# Designing a minibinder against a DUF2914 domain-containing protein

The binder covered a face of β-strands and adjoining loops on a DUF2914 domain-containing protein from a Gammaproteobacteria bacterium. A tryptophan and a proline lay at one end of this surface, leading into a strand that presented alanine and methionine between charged residues. The starting design was a 75-residue minibinder with three helices and a trailing loop. All structures and outcomes described here were predicted by computation, and none was checked by experiment.

Target sequence: MKRHLQRIRIGTLALLTTLIFAAPLTAGAEPAATDSETYTPRGSVARTAFTTAIEDREPVDNLVQVPNSIGRIYFFSDLRGLDGEIVTHRWEYNGQVMAEVKFRVGSGPRWRVYSSKNLLPEWTGKWTVVVLDEAGWPLKASMFEYFDADQDSLPTHQ

Starting binder sequence: QSEEFERKFQEFLEYFRKYEERYKSGKSSSDFLRKAEKKFDELREIMYKRDGSPEGREEFLELMRKTGFLSPAKQ

The binder's second helix ran along target residues Trp137 to Met143. Its first helix reached target Glu145, its third covered target Pro138, and its tail lay near target Gly95.

## 1. Glycine 52 to proline, alanine 73 to leucine

The first mutant changed two binder loop residues: Gly52, which grazed target Trp137, and Ala73, which brushed target Arg90 and Val97. The calculation favored the pair, and both were carried forward. The binder shifted, and the Pro52 backbone hydrogen-bonded to target Trp137, while Leu73 made only light contact. Proline may have stiffened the turn between helices, though its contribution was not isolated.

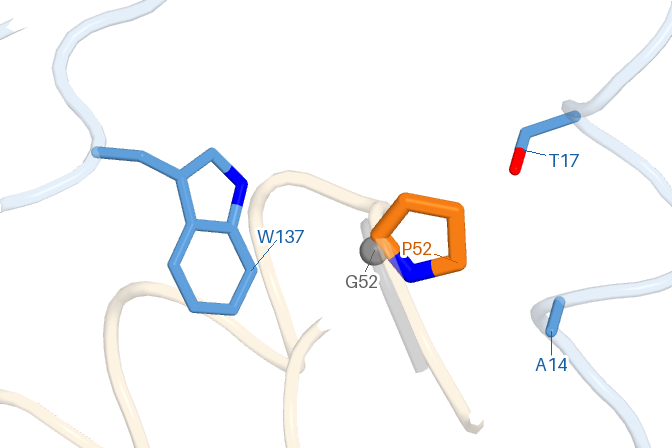
Glycine 52 to proline, with the old residue in gray overlaid on the new pose, the new one in orange, and target Ala14, Thr17 and Trp137 in blue. These views use one predicted model apiece and draw its polar contacts as dashes; the description keeps to bonds found in a majority of the models.

## 2. Arginine 44 to serine

In the second helix, binder Arg44 lay against target Trp137 and Leu139 and hydrogen-bonded to the target backbone at Pro138 and Leu139, close to target Arg42. Serine was predicted to strengthen binding and was kept. In a shifted pose, it retained the bond to Pro138 and added one to Trp137. The small hydroxyl probably satisfied this polar site without forcing two positive charges together.

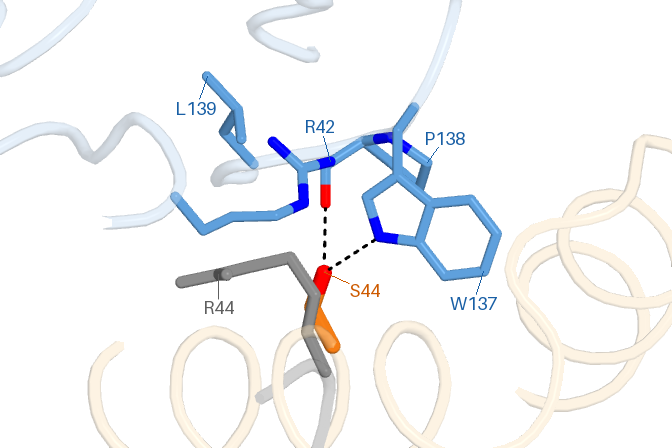
Arginine 44 to serine, beside target Arg42, Trp137, Pro138 and Leu139.

## 3. Tyrosine 19 to asparagine, leucine 73 to valine

Binder Tyr19, in the first helix, touched target Met143 and hydrogen-bonded to target Glu145, while Leu73 skimmed target Gly95. Predicted binding was reduced, and the mutant was dropped. Neither new residue held a steady contact, and as the binder moved, its Tyr23 also left Glu145. Losing the reach of the aromatic ring was a plausible cause, although valine may have shared the blame.

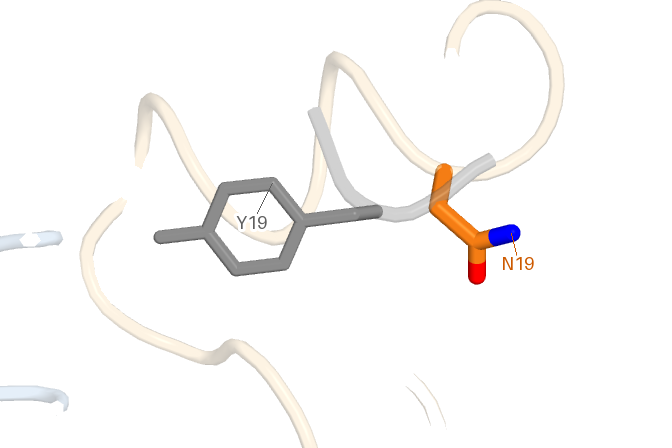
Tyrosine 19 to asparagine, with the earlier binder overlaid on the new pose and no target residue near enough to draw.

## 4. Glutamate 37 to lysine

From the second helix, binder Glu37 rested on target Ser142 and hydrogen-bonded to the backbone of target Met143. Lysine was strongly disfavored by the calculation, so glutamate stayed. The new side chain touched both residues without making the bond, and binder Asp41 lost its packing against target Lys140. The reversed charge or longer chain may have fitted poorly against this strand.

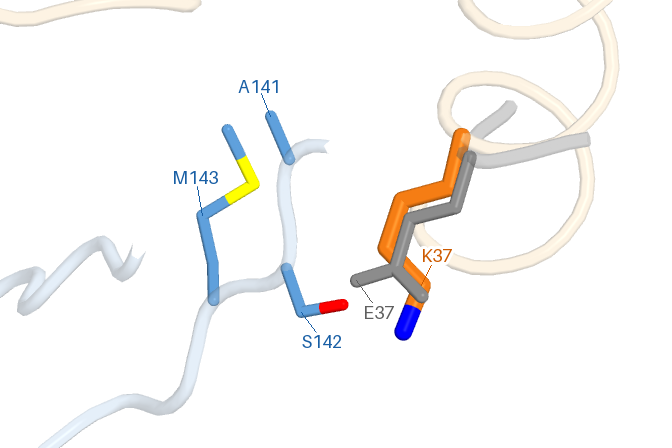
Glutamate 37 to lysine, against target Ala141, Ser142 and Met143.

## 5. Glutamate 37 to tyrosine

The same binder glutamate, beside target Ser142 and Met143, was next replaced with tyrosine. This was predicted to weaken binding greatly and was rejected. Tyrosine preserved both local contacts, including the backbone hydrogen bond, but binder Tyr19 lost its bond to target Glu145, and binder Asp41 again lost packing against target Lys140. The backbone bond therefore could not explain both results. Glutamate's charge or size more likely mattered.

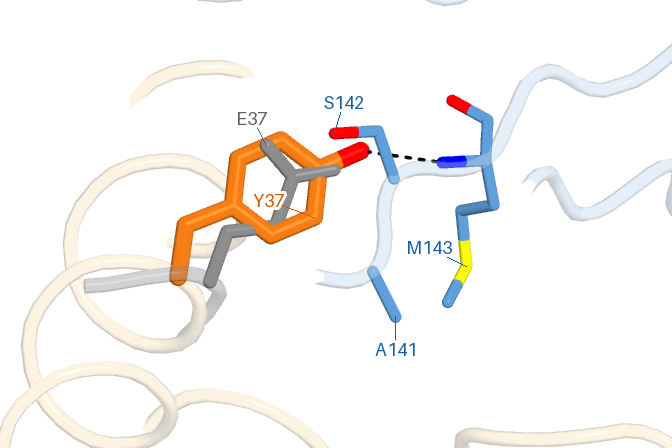
Glutamate 37 to tyrosine, against target Ala141, Ser142 and Met143.

## 6. Lysine 74 to asparagine

Near the end of the binder's tail, Lys74 lightly touched target Gly95 and Gln96. Asparagine left predicted binding essentially unchanged and was not adopted. Its backbone formed a hydrogen bond with that of Gly95, but such a bond on a presumably mobile tail may have offered little advantage over bonding to water.

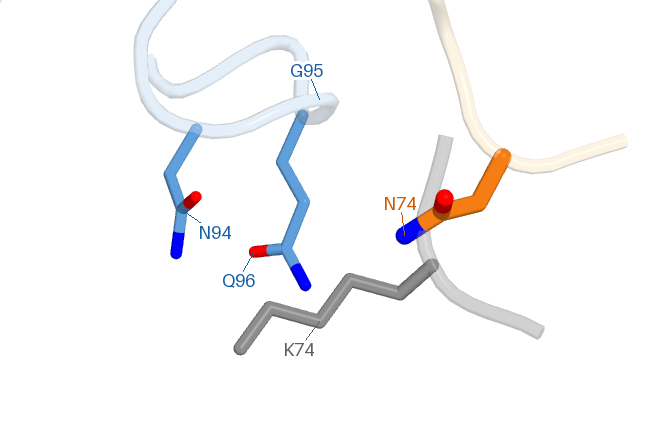
Lysine 74 to asparagine, near target Asn94, Gly95 and Gln96.

## 7. Tyrosine 23 to asparagine, phenylalanine 40 to aspartate, aspartate 51 to methionine

Binder Tyr23 leaned on target Gln65 and Glu145, Phe40 covered target Lys140 and Ala141, and Asp51 grazed target Trp137. Together the mutations were predicted to be very harmful and were discarded. The binder could no longer be placed reliably, so its new contacts were unknown. Removing two aromatic rings and putting a charge over a nonpolar patch probably undermined the interface, but no single mutation could be blamed.

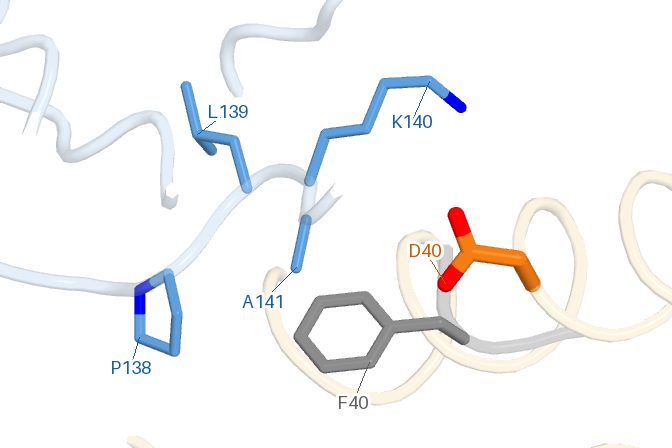
Phenylalanine 40 to aspartate, overlaid on the earlier design's pose beside target Pro138, Leu139, Lys140 and Ala141.

## 8. Lysine 38 to aspartate, leucine 61 to phenylalanine, phenylalanine 69 to tyrosine

Binder Lys38 had no lasting target contact, and Leu61, in the third helix, touched target Pro138. In the tail, Phe69 covered target Ala141 and Met143 while its backbone bonded to target Lys126. Predicted binding improved, making this the best design so far.

Tyr69 kept those contacts and added a hydrogen bond to the Ala141 backbone. Phe61 spanned target Pro138 and Arg90, and Asp38 just reached target Lys140. The added bond, fuller packing and complementary charge could each have helped. The gain came even though binder Tyr19 and Glu37 lost their hydrogen bonds to the target.

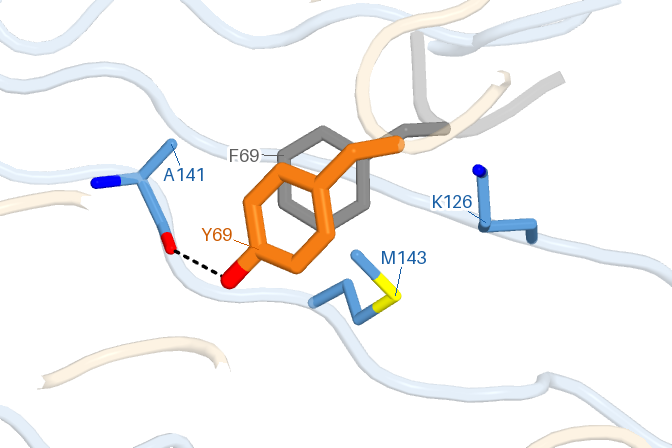
Phenylalanine 69 to tyrosine, with target Lys126, Ala141 and Met143.

## 9. Tyrosine 48 to arginine

Late in the second helix, binder Tyr48 lay against target Arg42 and Trp137. Arginine was predicted to be harmless but brought no gain, so tyrosine remained. It touched both residues while bringing its positive charge near Arg42, and binder Asp38 formed a salt bridge with target Lys140. Arginine's flat end may have replaced the ring's packing, with the new bridge offsetting some repulsion.

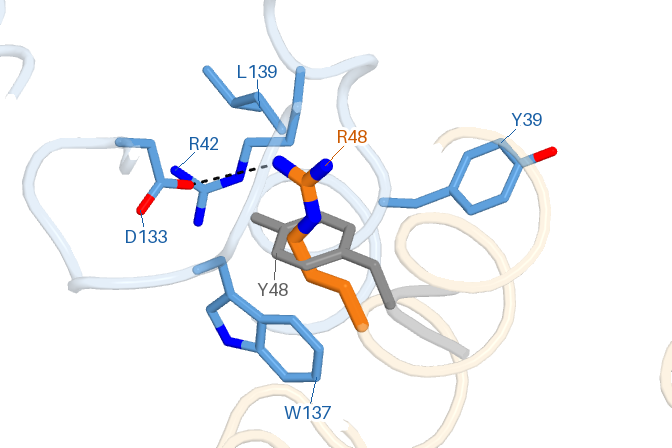
Tyrosine 48 to arginine, among target Tyr39, Arg42 and Trp137.

## 10. Arginine 57 to valine, glycine 68 to aspartate, tyrosine 69 to methionine

Binder Arg57 hydrogen-bonded to the backbone of target Ala135 and lay along target Gly136 and Trp137. The backbones of binder Gly68 and Tyr69 held target Lys126, and Tyr69 also engaged target Ala141 and Met143. The calculation disfavored this mutant, and it was set aside.

Val57 kept the packing but lost the hydrogen bond, while Asp68 still held Lys126. Met69 touched Ala141 without bonding to it, left Met143, and moved its backbone bond to target Thr128. Two nonpolar side chains unable to bond to the target backbone were a likely, though unseparated, cause.

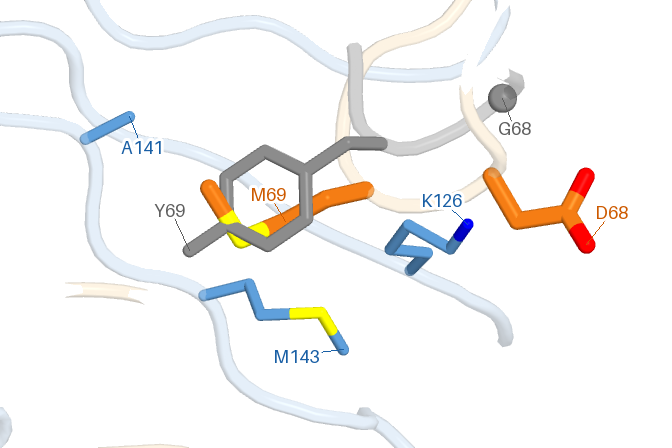
Tyrosine 69 to methionine and glycine 68 to aspartate, with target Lys126, Ala141 and Met143.

## 11. Leucine 13 to lysine, tyrosine 48 to arginine, serine 53 to threonine

Binder Leu13 had no steady target partner, Tyr48 met target Arg42 and Trp137, and Ser53 brushed that tryptophan. The calculation showed no clear preference, and the best design so far stood. Arg48 stayed on Trp137, near the like charge of Arg42. Lys13 and Thr53 added no real contact, which probably explained their lack of apparent effect.

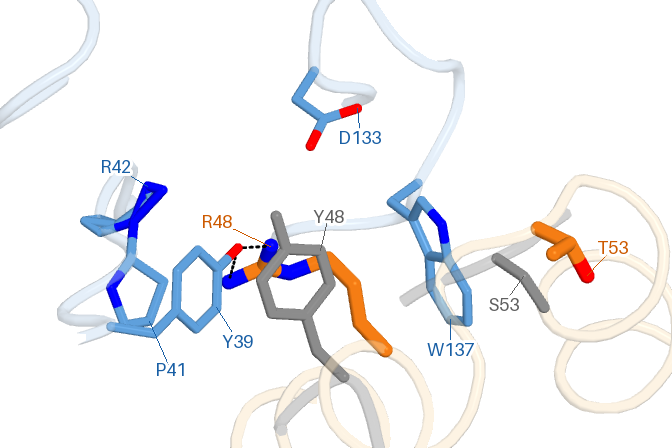
Tyrosine 48 to arginine and serine 53 to threonine, near target Tyr39, Arg42 and Trp137.

## 12. Serine 25 to asparagine, tyrosine 48 to arginine

This mutant changed binder Ser25, a first-helix residue without stable target contact, along with Tyr48 on target Arg42 and Trp137. Predicted binding stayed about the same, and neither mutation was kept. Arg48 preserved both contacts, and Asn25 hydrogen-bonded to target His157. That histidine lay near the chain's end and may have been too mobile to serve as an anchor.

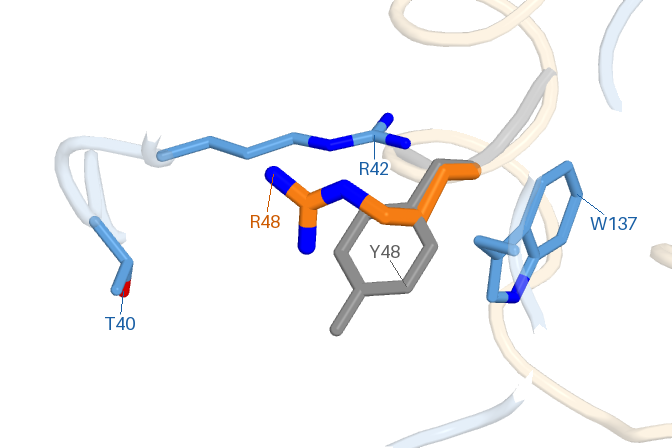
Tyrosine 48 to arginine, with the earlier binder overlaid on the new pose, near target Thr40, Arg42 and Trp137.

## 13. Serine 25 to asparagine, serine 28 to tyrosine, tyrosine 48 to arginine

Neither binder serine held the target steadily, whereas Tyr48 rested on target Arg42 and Trp137. The combination was predicted to be neutral and was not retained. Tyr28 reached from its loop to target Gln65, Asn25 found no partner this time, and Arg48 packed only against Trp137. The added ring contact may have been too peripheral to matter.

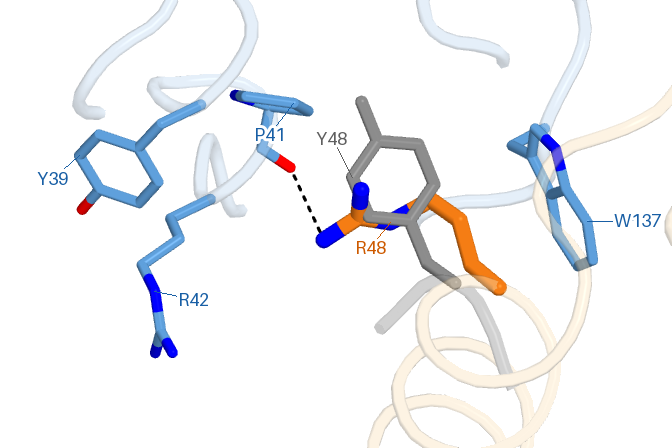
Tyrosine 48 to arginine, beside target Tyr39, Pro41, Arg42 and Trp137.

## 14. Arginine 34 to glutamate

Binder Arg34, in the second helix, hydrogen-bonded to the side chain and backbone of target Asn62. Reversing its charge made no appreciable difference to predicted binding, and arginine stayed. Glu34 had no steady target contact, suggesting that the bonds to this loop had contributed little.

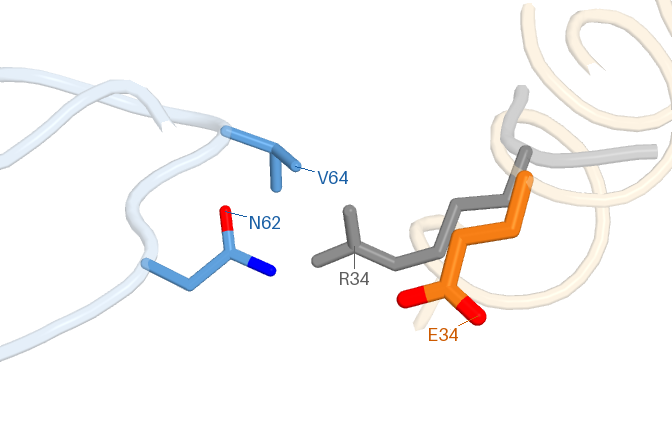
Arginine 34 to glutamate, near target Asn62 and Val64.

## 15. Serine 30 to arginine, serine 53 to threonine

At the start of the second helix, binder Ser30 touched target Val64, while Ser53 skimmed target Trp137. The pair was neither favored nor disfavored by the calculation and was left out. Thr53 remained a glancing contact. Arg30 stayed on Val64 and bonded to the backbone of target Asn62 as binder Arg34 released that residue, so one arginine apparently substituted for the other.

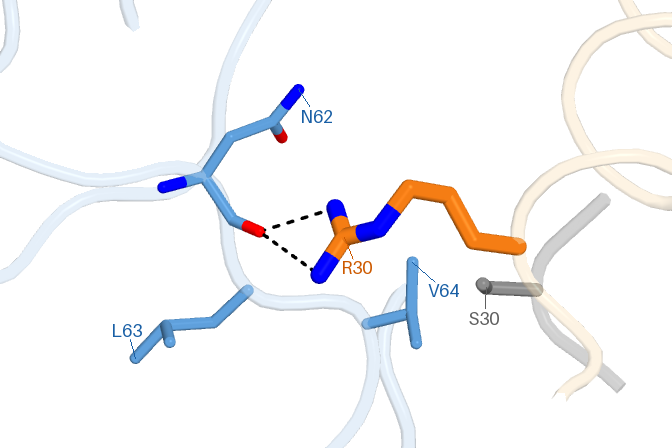
Serine 30 to arginine, beside target Asn62, Leu63 and Val64.

## 16. Glutamate 20 to alanine, serine 30 to arginine

Binder Glu20, in the first helix, lacked a steady target contact, and Ser30 sat on target Val64. These mutations were predicted to be harmless, without displacing the best design so far. Ala20 remained unengaged, and Arg30 again took over binder Arg34's bond to the backbone of target Asn62, probably an even exchange.

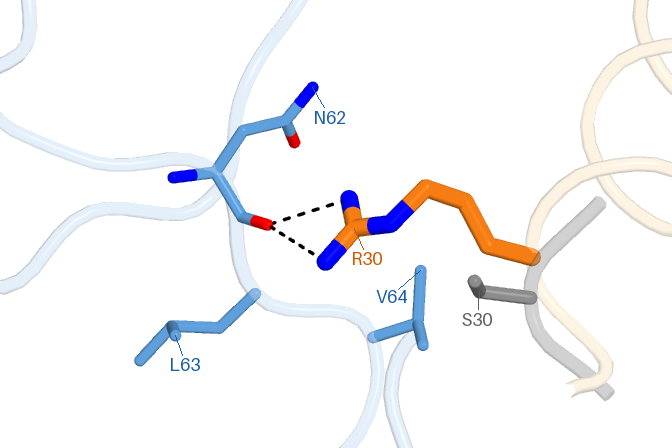
Serine 30 to arginine, with target Asn62, Leu63 and Val64.

## 17. Phenylalanine 16 to tryptophan, serine 30 to arginine, glutamate 62 to arginine

Binder Phe16 lay against target Met143 and Ser30 against target Val64, while binder Glu62 had no regular target partner. Predicted binding was effectively unchanged, and nothing was carried forward. Trp16 kept the methionine contact, Arg30 repeated its exchange with binder Arg34, and Arg62 stayed unengaged. Position 16 seemed to accept a larger ring without profiting from it.

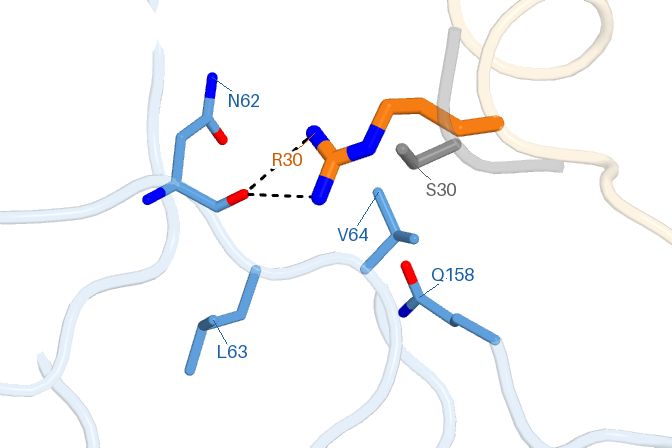
Serine 30 to arginine, near target Asn62, Leu63, Val64 and Gln158.

## 18. Aspartate 41 to alanine, methionine 47 to arginine, proline 52 to glycine

Binder Asp41 formed a salt bridge with target Lys140, while Met47 and Pro52 only grazed target Trp137. The calculation rated this mutant about level with the best design so far, which was retained. Ala41 still touched Lys140, and binder Asp38 took over the salt bridge, probably cushioning the loss. Arg47 settled against Trp137 and the Gly52 backbone bonded to it, suggesting that proline was dispensable in this setting.

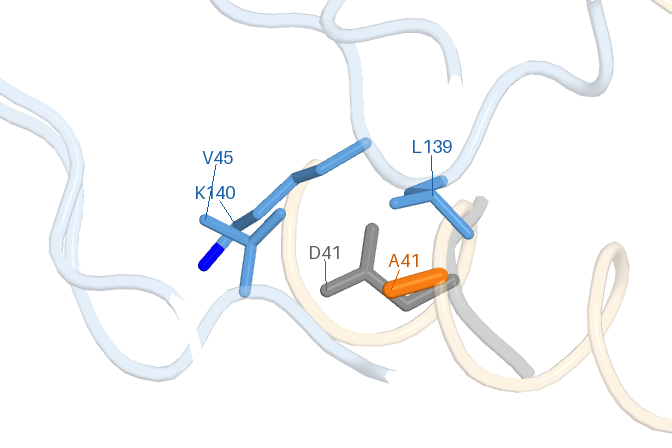
Aspartate 41 to alanine, beside target Val45, Leu139 and Lys140.

## The resulting design and what the target wanted

The best design overall was mutant 8, which the calculation strongly favored over the start. It carried lysine 38 to aspartate, arginine 44 to serine, glycine 52 to proline, leucine 61 to phenylalanine, phenylalanine 69 to tyrosine and alanine 73 to leucine, and its interface was predicted with confidence.

Final binder sequence: QSEEFERKFQEFLEYFRKYEERYKSGKSSSDFLRKAEDKFDELSEIMYKRDPSPEGREEFFELMRKTGYLSPLKQ

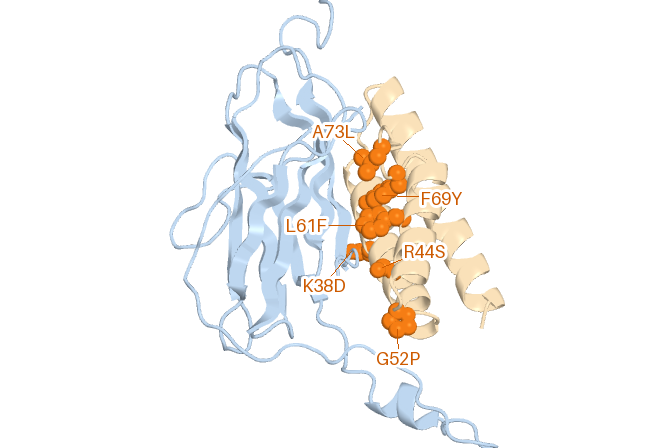
The final complex, with the target in pale blue, the binder in pale orange and side chains that differ from the start as orange spheres.

The predictions favored aromatic and nonpolar cover over target Pro138, Ala141 and Met143, supplied by binder Phe16, Leu33, Phe40, Phe60, Phe61 and Tyr69. They also favored designs with side chains able to hydrogen-bond to the target backbone at binder positions 44, 57 and 69. The clearest evidence, from single mutations, supported a small polar serine at 44 and glutamate at 37. An aspartate at binder position 41 or 38 could pair with target Lys140.

The changes to avoid, according to the predictions, were arginine at binder position 44 and lysine or tyrosine at 37. Mutants that removed the rings at 19, 23, 40 or 69 were also disfavored, though always alongside other mutations. Binder positions 30, 34, 48 and 74 tolerated the replacements tried, and extra hydrogen bonds at the rim brought no predicted gain in binding.